# An antibody Fv against a DUF4926 domain-containing protein

The target was a DUF4926 domain-containing protein from Limnohabitans sp. T6-5.

Target sequence: MLTVLESPPIPVGKIKSIGPFGPQYEVGHAVRQLSDGDWLVEVTMVDTGEKAEYRLTHLADDREAH

Starting Fv, numbered sequentially along each chain: VH: QVQLQESGPGLVKPSETLSLTCTVSGGSLSKRLLTWIRQPPGKGLEWIGYIDDSGSTSYNPSLKSRVTISVDTSKSQFSLKLSSVTAADTAVYYCATNIPSKNGKNRYFAVWGHGTTVTVSS VL: DIQMTQSPSSVSASVGDRVTITCRASQGIYGNLAWYQQKPGKAPKLLIYAAGLLRSGVPSRFSGSGSGTDFTLTISSLQPEDFATYYCQQYYSTPQTFGQGTKVEIK

Backbone model:
Amino acid sequence: MLTVLESPPIPVGKIKSIGPFGPQYEVGHAVRQLSDGDWLVEVTMVDTGEKAEYRLTHLADDREAH
Amino acid sequence: QVQLQESGPGLVKPSETLSLTCTVSGGSLSKRLLTWIRQPPGKGLEWIGYIDDSGSTSYNPSLKSRVTISVDTSKSQFSLKLSSVTAADTAVYYCATNIPSKNGKNRYFAVWGHGTTVTVSS
Amino acid sequence: DIQMTQSPSSVSASVGDRVTITCRASQGIYGNLAWYQQKPGKAPKLLIYAAGLLRSGVPSRFSGSGSGTDFTLTISSLQPEDFATYYCQQYYSTPQTFGQGTKVEIK
Repeated sequence: MLTVLESPPIPVGKIKSIGPFGPQYEVGHAVRQLSDGDWLVEVTMVDTGEKAEYRLTHLADDREAH
Repeated sequence: QVQLQESGPGLVKPSETLSLTCTVSGGSLSKRLLTWIRQPPGKGLEWIGYIDDSGSTSYNPSLKSRVTISVDTSKSQFSLKLSSVTAADTAVYYCATNIPSKNGKNRYFAVWGHGTTVTVSS
Repeated sequence: DIQMTQSPSSVSASVGDRVTITCRASQGIYGNLAWYQQKPGKAPKLLIYAAGLLRSGVPSRFSGSGSGTDFTLTISSLQPEDFATYYCQQYYSTPQTFGQGTKVEIK
């Protein structure tokens, strides 16, 4: 089994906020691993439905909304 | 996918009114901030202002007394008028807009026109 | 008005270099920060919004970080197509304001 092909646990489906009054997003699935060992995760903006890619280490630090 | 295109005269005489139109195609004007931004030669970007789909405007205080932005929904167009121009108003003028949002807080510019050069010269 | 201050004003770099651009807001903007790339004769192109969200289709060598007042754009390994001018922009309050730009040039 190639462990580099598996992402760490990702809180798929959770709603999080970028900062206390920042935009909210829904956490999606891993996209790929970066050369520094972090991961890009797809997120969907709650207000617009627009998809973006976000570093897992930044996502992990964001507070869950509500 | 929405597309934006600026049009209007490229040369304007000092003290006259600069008048530009942005044509919106491939999407709705609804829930968008219809925005004008300019860039003088070799310089940075300056936000001029926007109009929303209710007709409410917000203008840069540095230009507010000279700026009018309006929208014609039947033509899918919005316009900029800048009165009493001087050489300092020579710039590339862009129209731009955001991705539509329910709360209006996504005021970054996802879609831009190609820009049109306006020269103010006697 | 919220003033946005970018540094450096220019950087001379080689292909493969790591490039870091900073942007500081004169007051807190709560992650309401976008980054744009502009090439000569072209309109700006949105790369990053909400300080760190990479727009779909933008290469992953671009990353953004920061909150509050201090923000960075990083290009992890500079490519030939990345030689351009970069602008930050706050969208927390009106008037919306841009940094003065950072020109990334070939060394």

Nothing was assayed; every structure and every effect on binding was predicted by a model.

## CDR-H3 and the target's acidic residues

Trial 1 applied VH p.Ser101His/p.Lys102Asn to the starting design, the first baseline. Both original residues hydrogen-bonded to target Asp47, VH Lys102 through a backbone bond. The prediction listed the effect on binding as roughly null, and the swaps were dropped. VH His101 lay against target Asp47 and Thr48, while VH Asn102 only grazed the aspartate. VH Asn103 and Asn106 also lost their bonds to it, and VL Tyr30 picked up target Pro20. New packing may have offset the missing bonds.

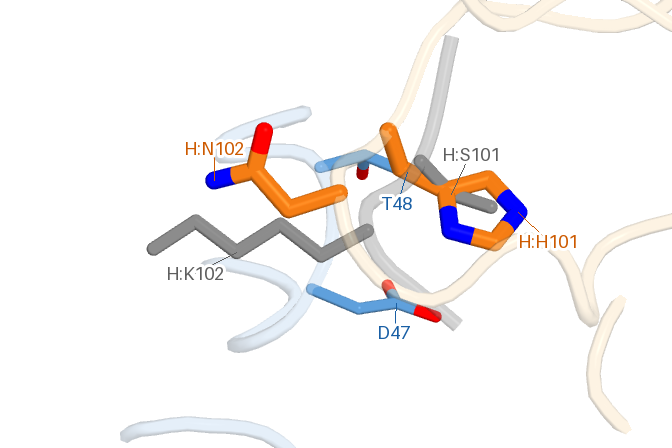
VH p.Ser101His/p.Lys102Asn beside target Asp47 and Thr48, with old side chains in gray, new ones in orange and target residues in blue. Dashes in these pictures mark polar contacts in a single prediction; the discussion ignores those that don't recur across predictions.

Trial 2, VH p.Ser101Asn/p.Tyr108Thr, replaced hydrogen-bond partners of target Asp47 and Glu50, respectively. The model suggested that affinity stayed about where it was, so the baseline stood. VH Asn101 rested against target Asp47 and Thr48, VH Thr108 made no lasting contact, and VH Asn106 lost its bond to the aspartate. VL Arg55, however, formed a salt bridge with target Glu50, perhaps standing in for the tyrosine.

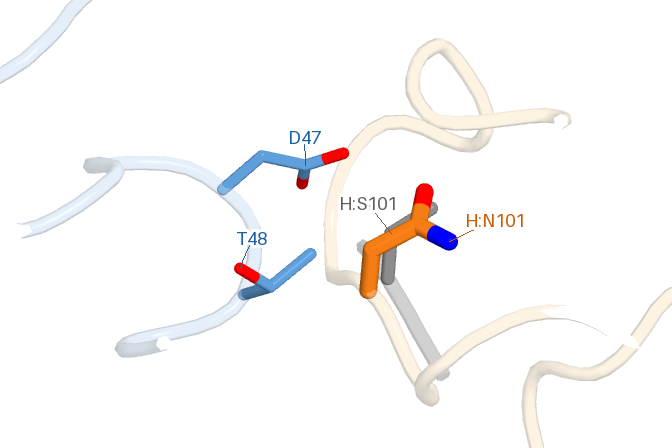
VH p.Ser101Asn beside target Asp47 and Thr48.

## CDR-L2 and the hydrophobic patch

Trial 3 was VL p.Leu53Tyr. The leucine nestled against target Ile18, Met45 and Tyr54, a largely nonpolar patch. Predicted binding suffered, and the swap was discarded. The model could not place the variant reliably, so its contacts were unknown. A rigid ring with a polar tip plausibly fitted the patch less well than a branched aliphatic chain.

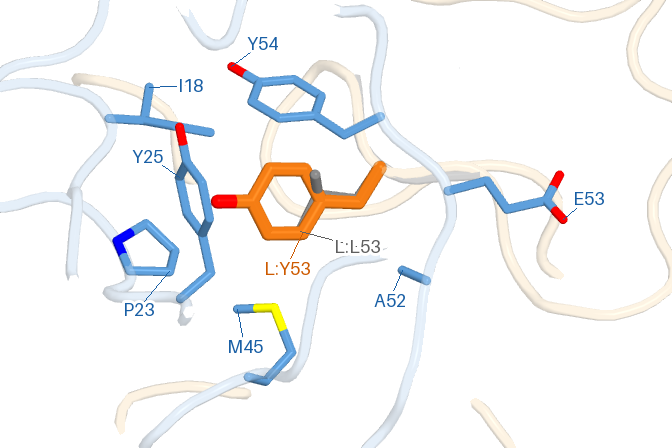
VL p.Leu53Tyr with target Ile18, Pro23, Tyr25, Met45, Ala52, Glu53 and Tyr54.

Trial 4 put a smaller residue in place of the same leucine, with VL p.Leu53Thr. Modelled engagement of the target waned, and the leucine stayed. Again no dependable arrangement emerged. Threonine, shorter and more polar, probably could not cover the same nonpolar surface.

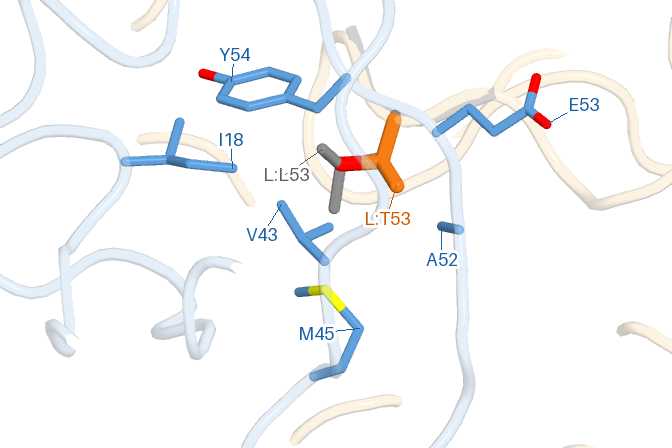
VL p.Leu53Thr with target Ile18, Val43, Met45, Ala52, Glu53 and Tyr54.

Trial 5 joined VH p.Tyr108Gly/VL p.Leu53Gly, removing the side chain that bonded to target Glu50 and the one that covered the patch. Relative to the baseline, the pair lowered predicted affinity and was set aside. The structure of the complex was uncertain. Neither swap could be blamed alone, though the preceding trials made the missing leucine a likely contributor.

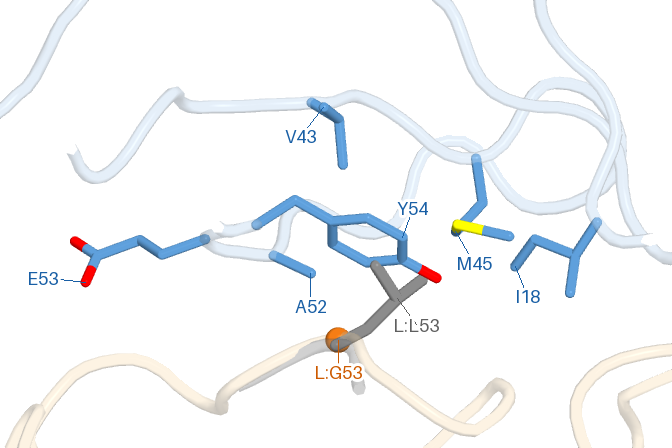
VL p.Leu53Gly with target Ile18, Val43, Met45, Ala52, Glu53 and Tyr54.

Trial 6 moved one position along, to VL p.Leu54Val. This leucine touched target Glu53, a strand residue, and shared a main-chain hydrogen bond with it. The computed effect on binding was essentially nil, and the baseline was unchanged. Valine gave up the packing but preserved the bond. Because that bond joined two backbones, it presumably depended little on side-chain length.

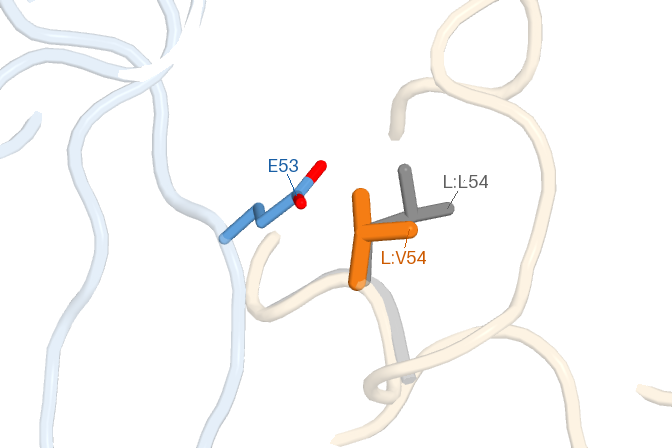
VL p.Leu54Val beside target Glu53.

## The loops around target Asp47, Tyr54 and Ile18

Trial 7 combined VH p.Asn103Thr/VL p.Gly52Ala. The asparagine lay against target Asp47 and made a backbone hydrogen bond to it, while the glycine only skimmed target Glu53 and Tyr54. The model put affinity far higher than before, and this variant became the baseline. VH Thr103 kept the asparagine's interactions and added a hydrogen bond to the aspartate, and VL Ala52 settled against target Tyr54. A hydroxyl suits a carboxylate and a methyl suits an aromatic ring, so either swap or both could have been responsible.

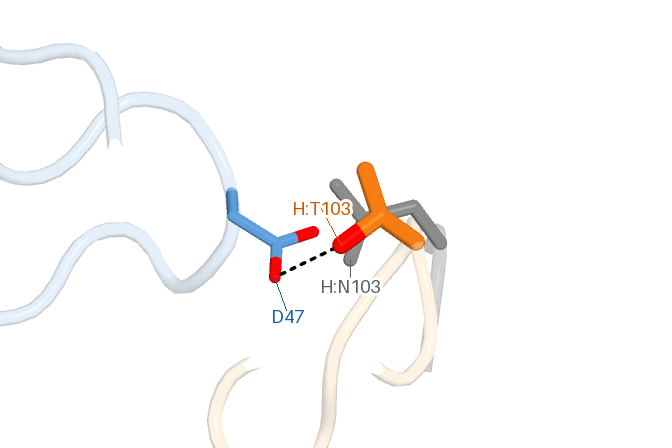
VH p.Asn103Thr beside target Asp47.

Trial 8 was VH p.Gly104Leu, at a glycine that scarcely reached target Asp47. Binding was predicted to improve, and the swap was carried forward. The contacts did not explain why: the leucine remained just as peripheral, VH Ser101 lost its bond to the aspartate, and VL Tyr30 left target Phe21. Replacing glycine may have restricted the loop's flexibility, but that was conjecture.

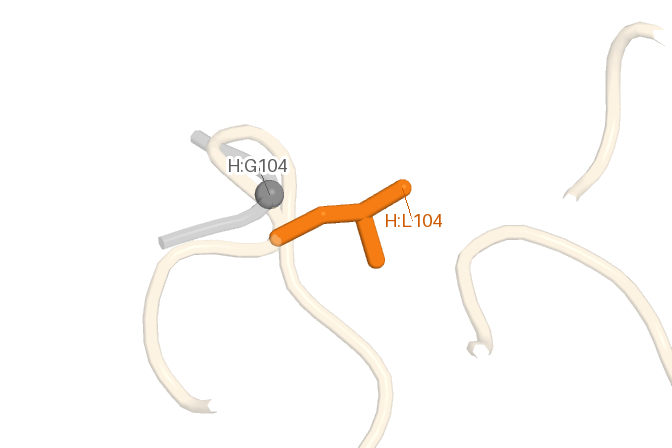
VH p.Gly104Leu, with no target residue near enough to be drawn.

Trial 9, VL p.Ala52Met, lengthened the side chain resting on target Tyr54. Predicted engagement persisted almost unchanged, and alanine was retained. Methionine met target His58, in a helix, instead of the tyrosine, apparently trading one contact for another of similar worth.

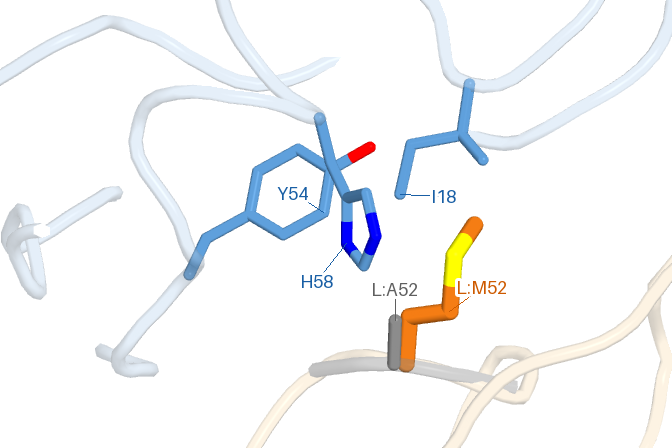
VL p.Ala52Met with target Ile18, Tyr54 and His58.

Trial 10 was VH p.Lys102Gly, at the lysine that made a backbone hydrogen bond to target Asp47. The swap kept expected affinity near baseline and was not adopted. Glycine made the same bond, and VL Tyr49 gained contact with target Ala52. Despite the neighboring acid, the lysine's positive charge seemed to contribute little.

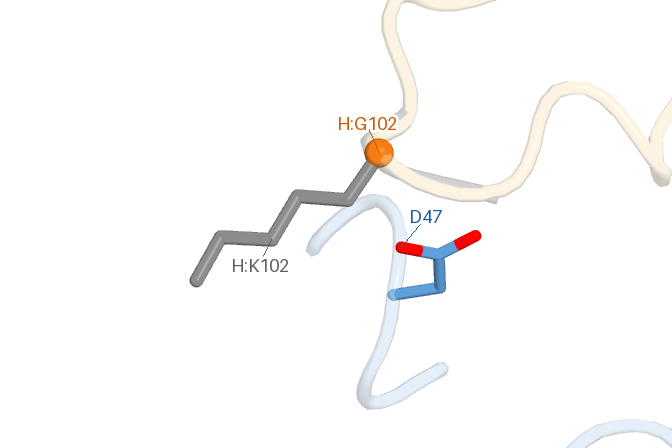
VH p.Lys102Gly beside target Asp47.

Trial 11 turned to CDR-L1 with VL p.Gly31Ser, where the glycine had no consistent contact with the target. The predicted effect on binding was favorable, and the serine joined the baseline. It only brushed target Ile18, but VL Tyr30 returned to target Phe21 and VH Asn106 packed against target Thr48. The benefit may have been indirect, with a less flexible loop positioning the adjacent tyrosine.

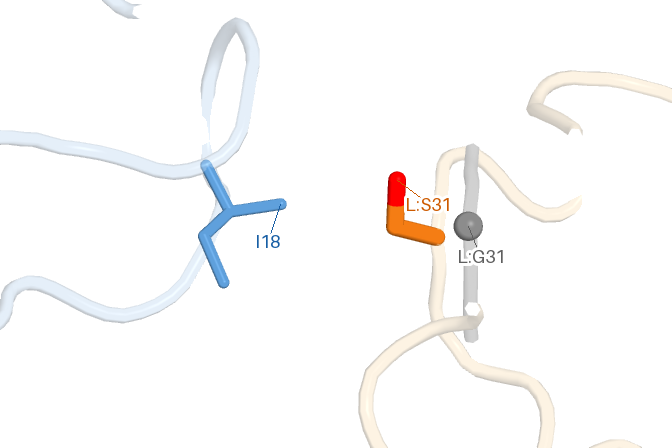
VL p.Gly31Ser near target Ile18.

## Both chains along the target's Met45–Tyr54 stretch

Trial 12 paired VH p.Ile99Asp/VL p.Ser56Phe. The isoleucine leaned on target Thr48 and Glu50, and the serine lightly touched target Lys51. The model suggested lower affinity than before, and both swaps were dropped. VH Asp99 kept those neighbors but brought a negative charge close to the glutamate, while VL Phe56 stayed marginal. VH Tyr108 lost its bond to target Glu50, though VH Asn106 gained one to target Asp47. Charge repulsion was the likeliest cause, but the swaps were not tested separately.

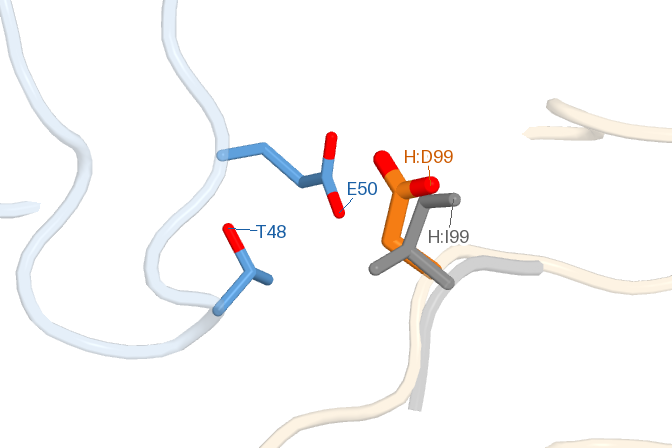
VH p.Ile99Asp beside target Thr48 and Glu50.

Trial 13, VL p.Leu53Lys, replaced the leucine lying across target Ile18, Met45 and Tyr54. Binding suffered severely in the prediction, and the baseline was kept. The Fv docked differently, with the lysine forming a salt bridge to target Asp47 and touching target Thr48. The nonpolar patch probably could not accommodate a charge, and the new ion pair did not make up for leaving it.

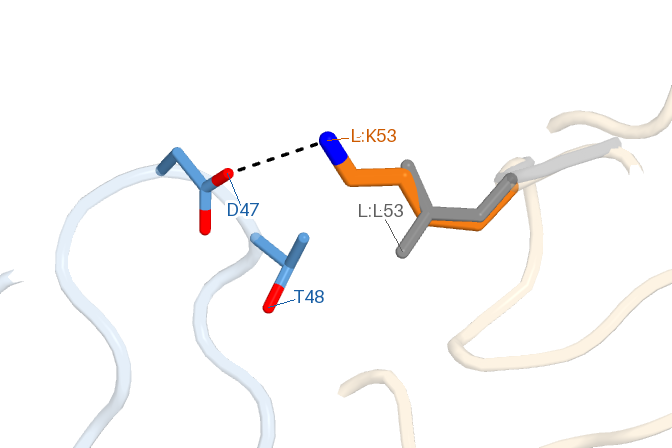
VL p.Leu53Lys with target Asp47 and Thr48, the old binder overlaid on the new pose.

Trial 14 altered the framework with VL p.Tyr49Gln. In this baseline the tyrosine made only glancing contact with target Met45, Glu50, Lys51 and Ala52. Computed engagement weakened, so the tyrosine remained. Glutamine did form a hydrogen bond to target Glu50, but that was presumably worth less than the loose, broad cover of an aromatic ring.

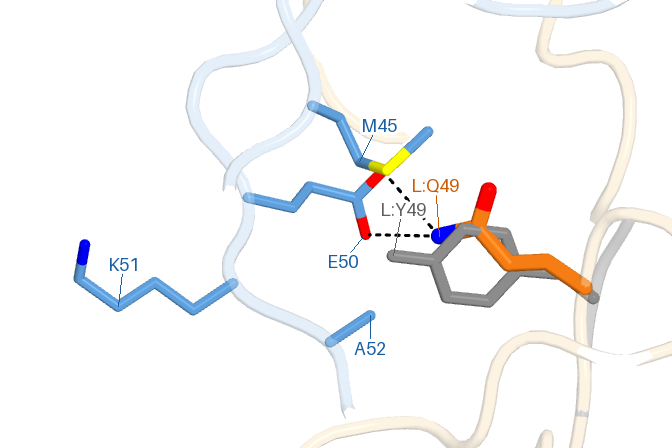
VL p.Tyr49Gln with target Met45, Glu50, Lys51 and Ala52.

Trial 15 was VH p.Thr103Val/p.Asn106Ser. The threonine held target Asp47 through packing and through backbone and side-chain hydrogen bonds, and the asparagine lay against target Thr48. The pair reduced predicted affinity from baseline and was not kept. VH Val103 retained only the backbone bond, VH Ser106 hardly reached target Thr48, and VL Ser60 gained contact with target Arg32. Valine resembles threonine without its hydroxyl, so the result was consistent with a useful hydroxyl at VH 103, although the shorter residue at VH 106 could also have mattered.

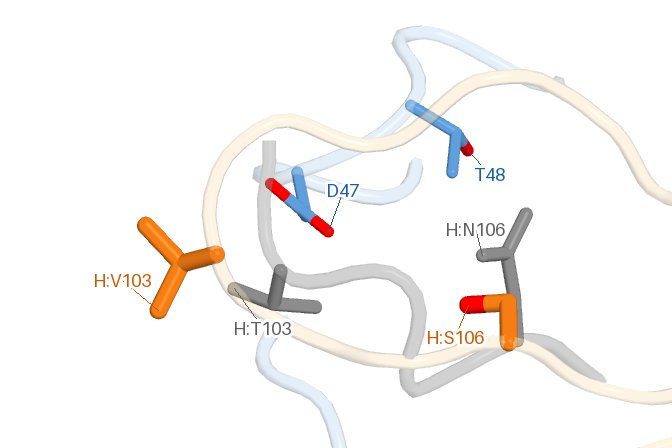
VH p.Thr103Val/p.Asn106Ser beside target Asp47 and Thr48.

Trial 16, VH p.Pro100Arg, replaced a proline at the fringe of target Asp47 and Thr48. The modelled effect on binding was strongly unfavorable, and the proline was retained. Arginine found no stable partner. VH Lys102 and Thr103 lost their backbone bonds to the aspartate, and VH Asn106 left target Thr48. Meanwhile VH Ser101 regained its bond to target Asp47, and VH Leu104 met target Gly22 and Pro23. This rearrangement suggested that proline's constrained backbone had been holding CDR-H3 in shape.

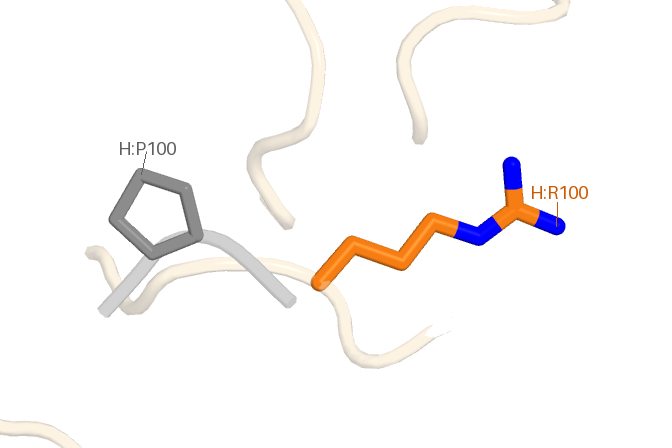
VH p.Pro100Arg, the old binder overlaid on the new pose, with no target residue near enough to be drawn.

Trial 17 applied VL p.Tyr49Phe/p.Leu54Ile. The tyrosine skirted target Met45 and Glu50 to Ala52, and the leucine had its packing and main-chain bond with target Glu53. The model left affinity about where it had been, and the baseline stood. VL Phe49 sat against target Met45, Glu50 and Ala52, and VL Ile54 reproduced the leucine's interactions, though VH Thr103 lost its backbone bond to target Asp47. Together with trial 14, this suggested that the ring at VL 49 mattered more than its hydroxyl.

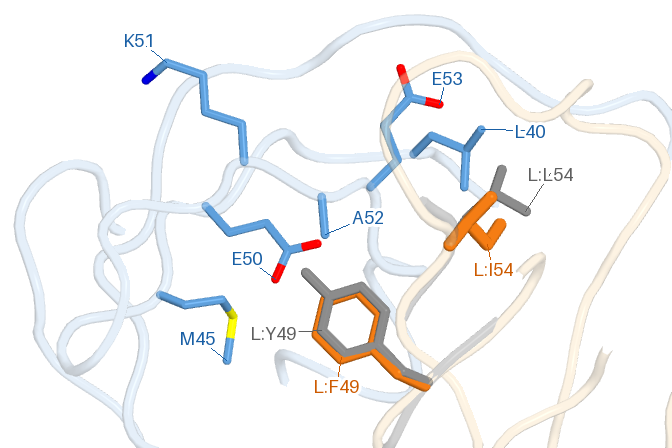
VL p.Tyr49Phe/p.Leu54Ile with target Leu40, Met45, Glu50, Lys51, Ala52 and Glu53.

## The interface as a whole

The best design carried VH p.Asn103Thr/p.Gly104Leu and VL p.Gly31Ser/p.Gly52Ala, from trials 7, 8 and 11. It was predicted to bind far better than the starting Fv, with a confidently modelled interface.

Final sequence: VH: QVQLQESGPGLVKPSETLSLTCTVSGGSLSKRLLTWIRQPPGKGLEWIGYIDDSGSTSYNPSLKSRVTISVDTSKSQFSLKLSSVTAADTAVYYCATNIPSKTLKNRYFAVWGHGTTVTVSS VL: DIQMTQSPSSVSASVGDRVTITCRASQGIYSNLAWYQQKPGKAPKLLIYAAALLRSGVPSRFSGSGSGTDFTLTISSLQPEDFATYYCQQYYSTPQTFGQGTKVEIK

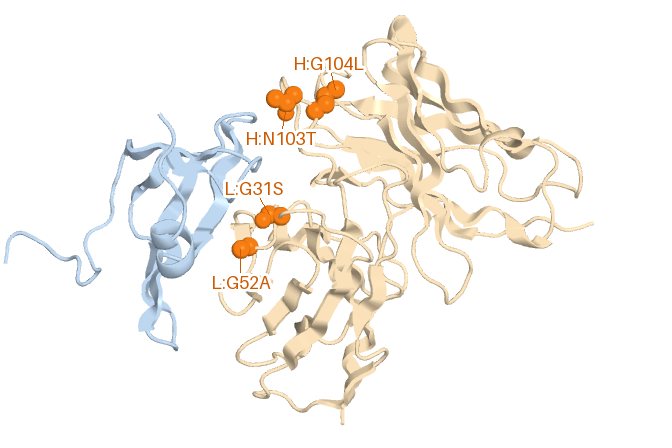
The final complex, with the target in pale blue, the binder in pale orange and side chains that differ from the start as orange spheres.

The predictions favored leucine at VL 53, covering target Ile18, Met45 and Tyr54; every variant that replaced it fared worse. Nearby, they favored an aromatic ring at VL 49 and accepted alanine or methionine at VL 52. Leucine, valine and isoleucine all served at VL 54, preserving the main-chain bond to target Glu53. In CDR-L1, serine was preferred to glycine at VL 31, beside the VL Tyr30 contact with target Phe21.

In CDR-H3, the favored design met target Asp47 with backbone bonds from VH 102 and 103 and the hydroxyl of VH Thr103, supported by VH Pro100 and Leu104. VH Ile99 and Asn106 covered target Thr48, and VH Tyr108 bonded to target Glu50, although that bond appeared replaceable. The predictions argued against a charge on the hydrophobic patch, against arginine in place of the proline and, less certainly, against an acid next to target Glu50. A new hydrogen bond or salt bridge was not enough when it came at the cost of nonpolar cover or loop shape.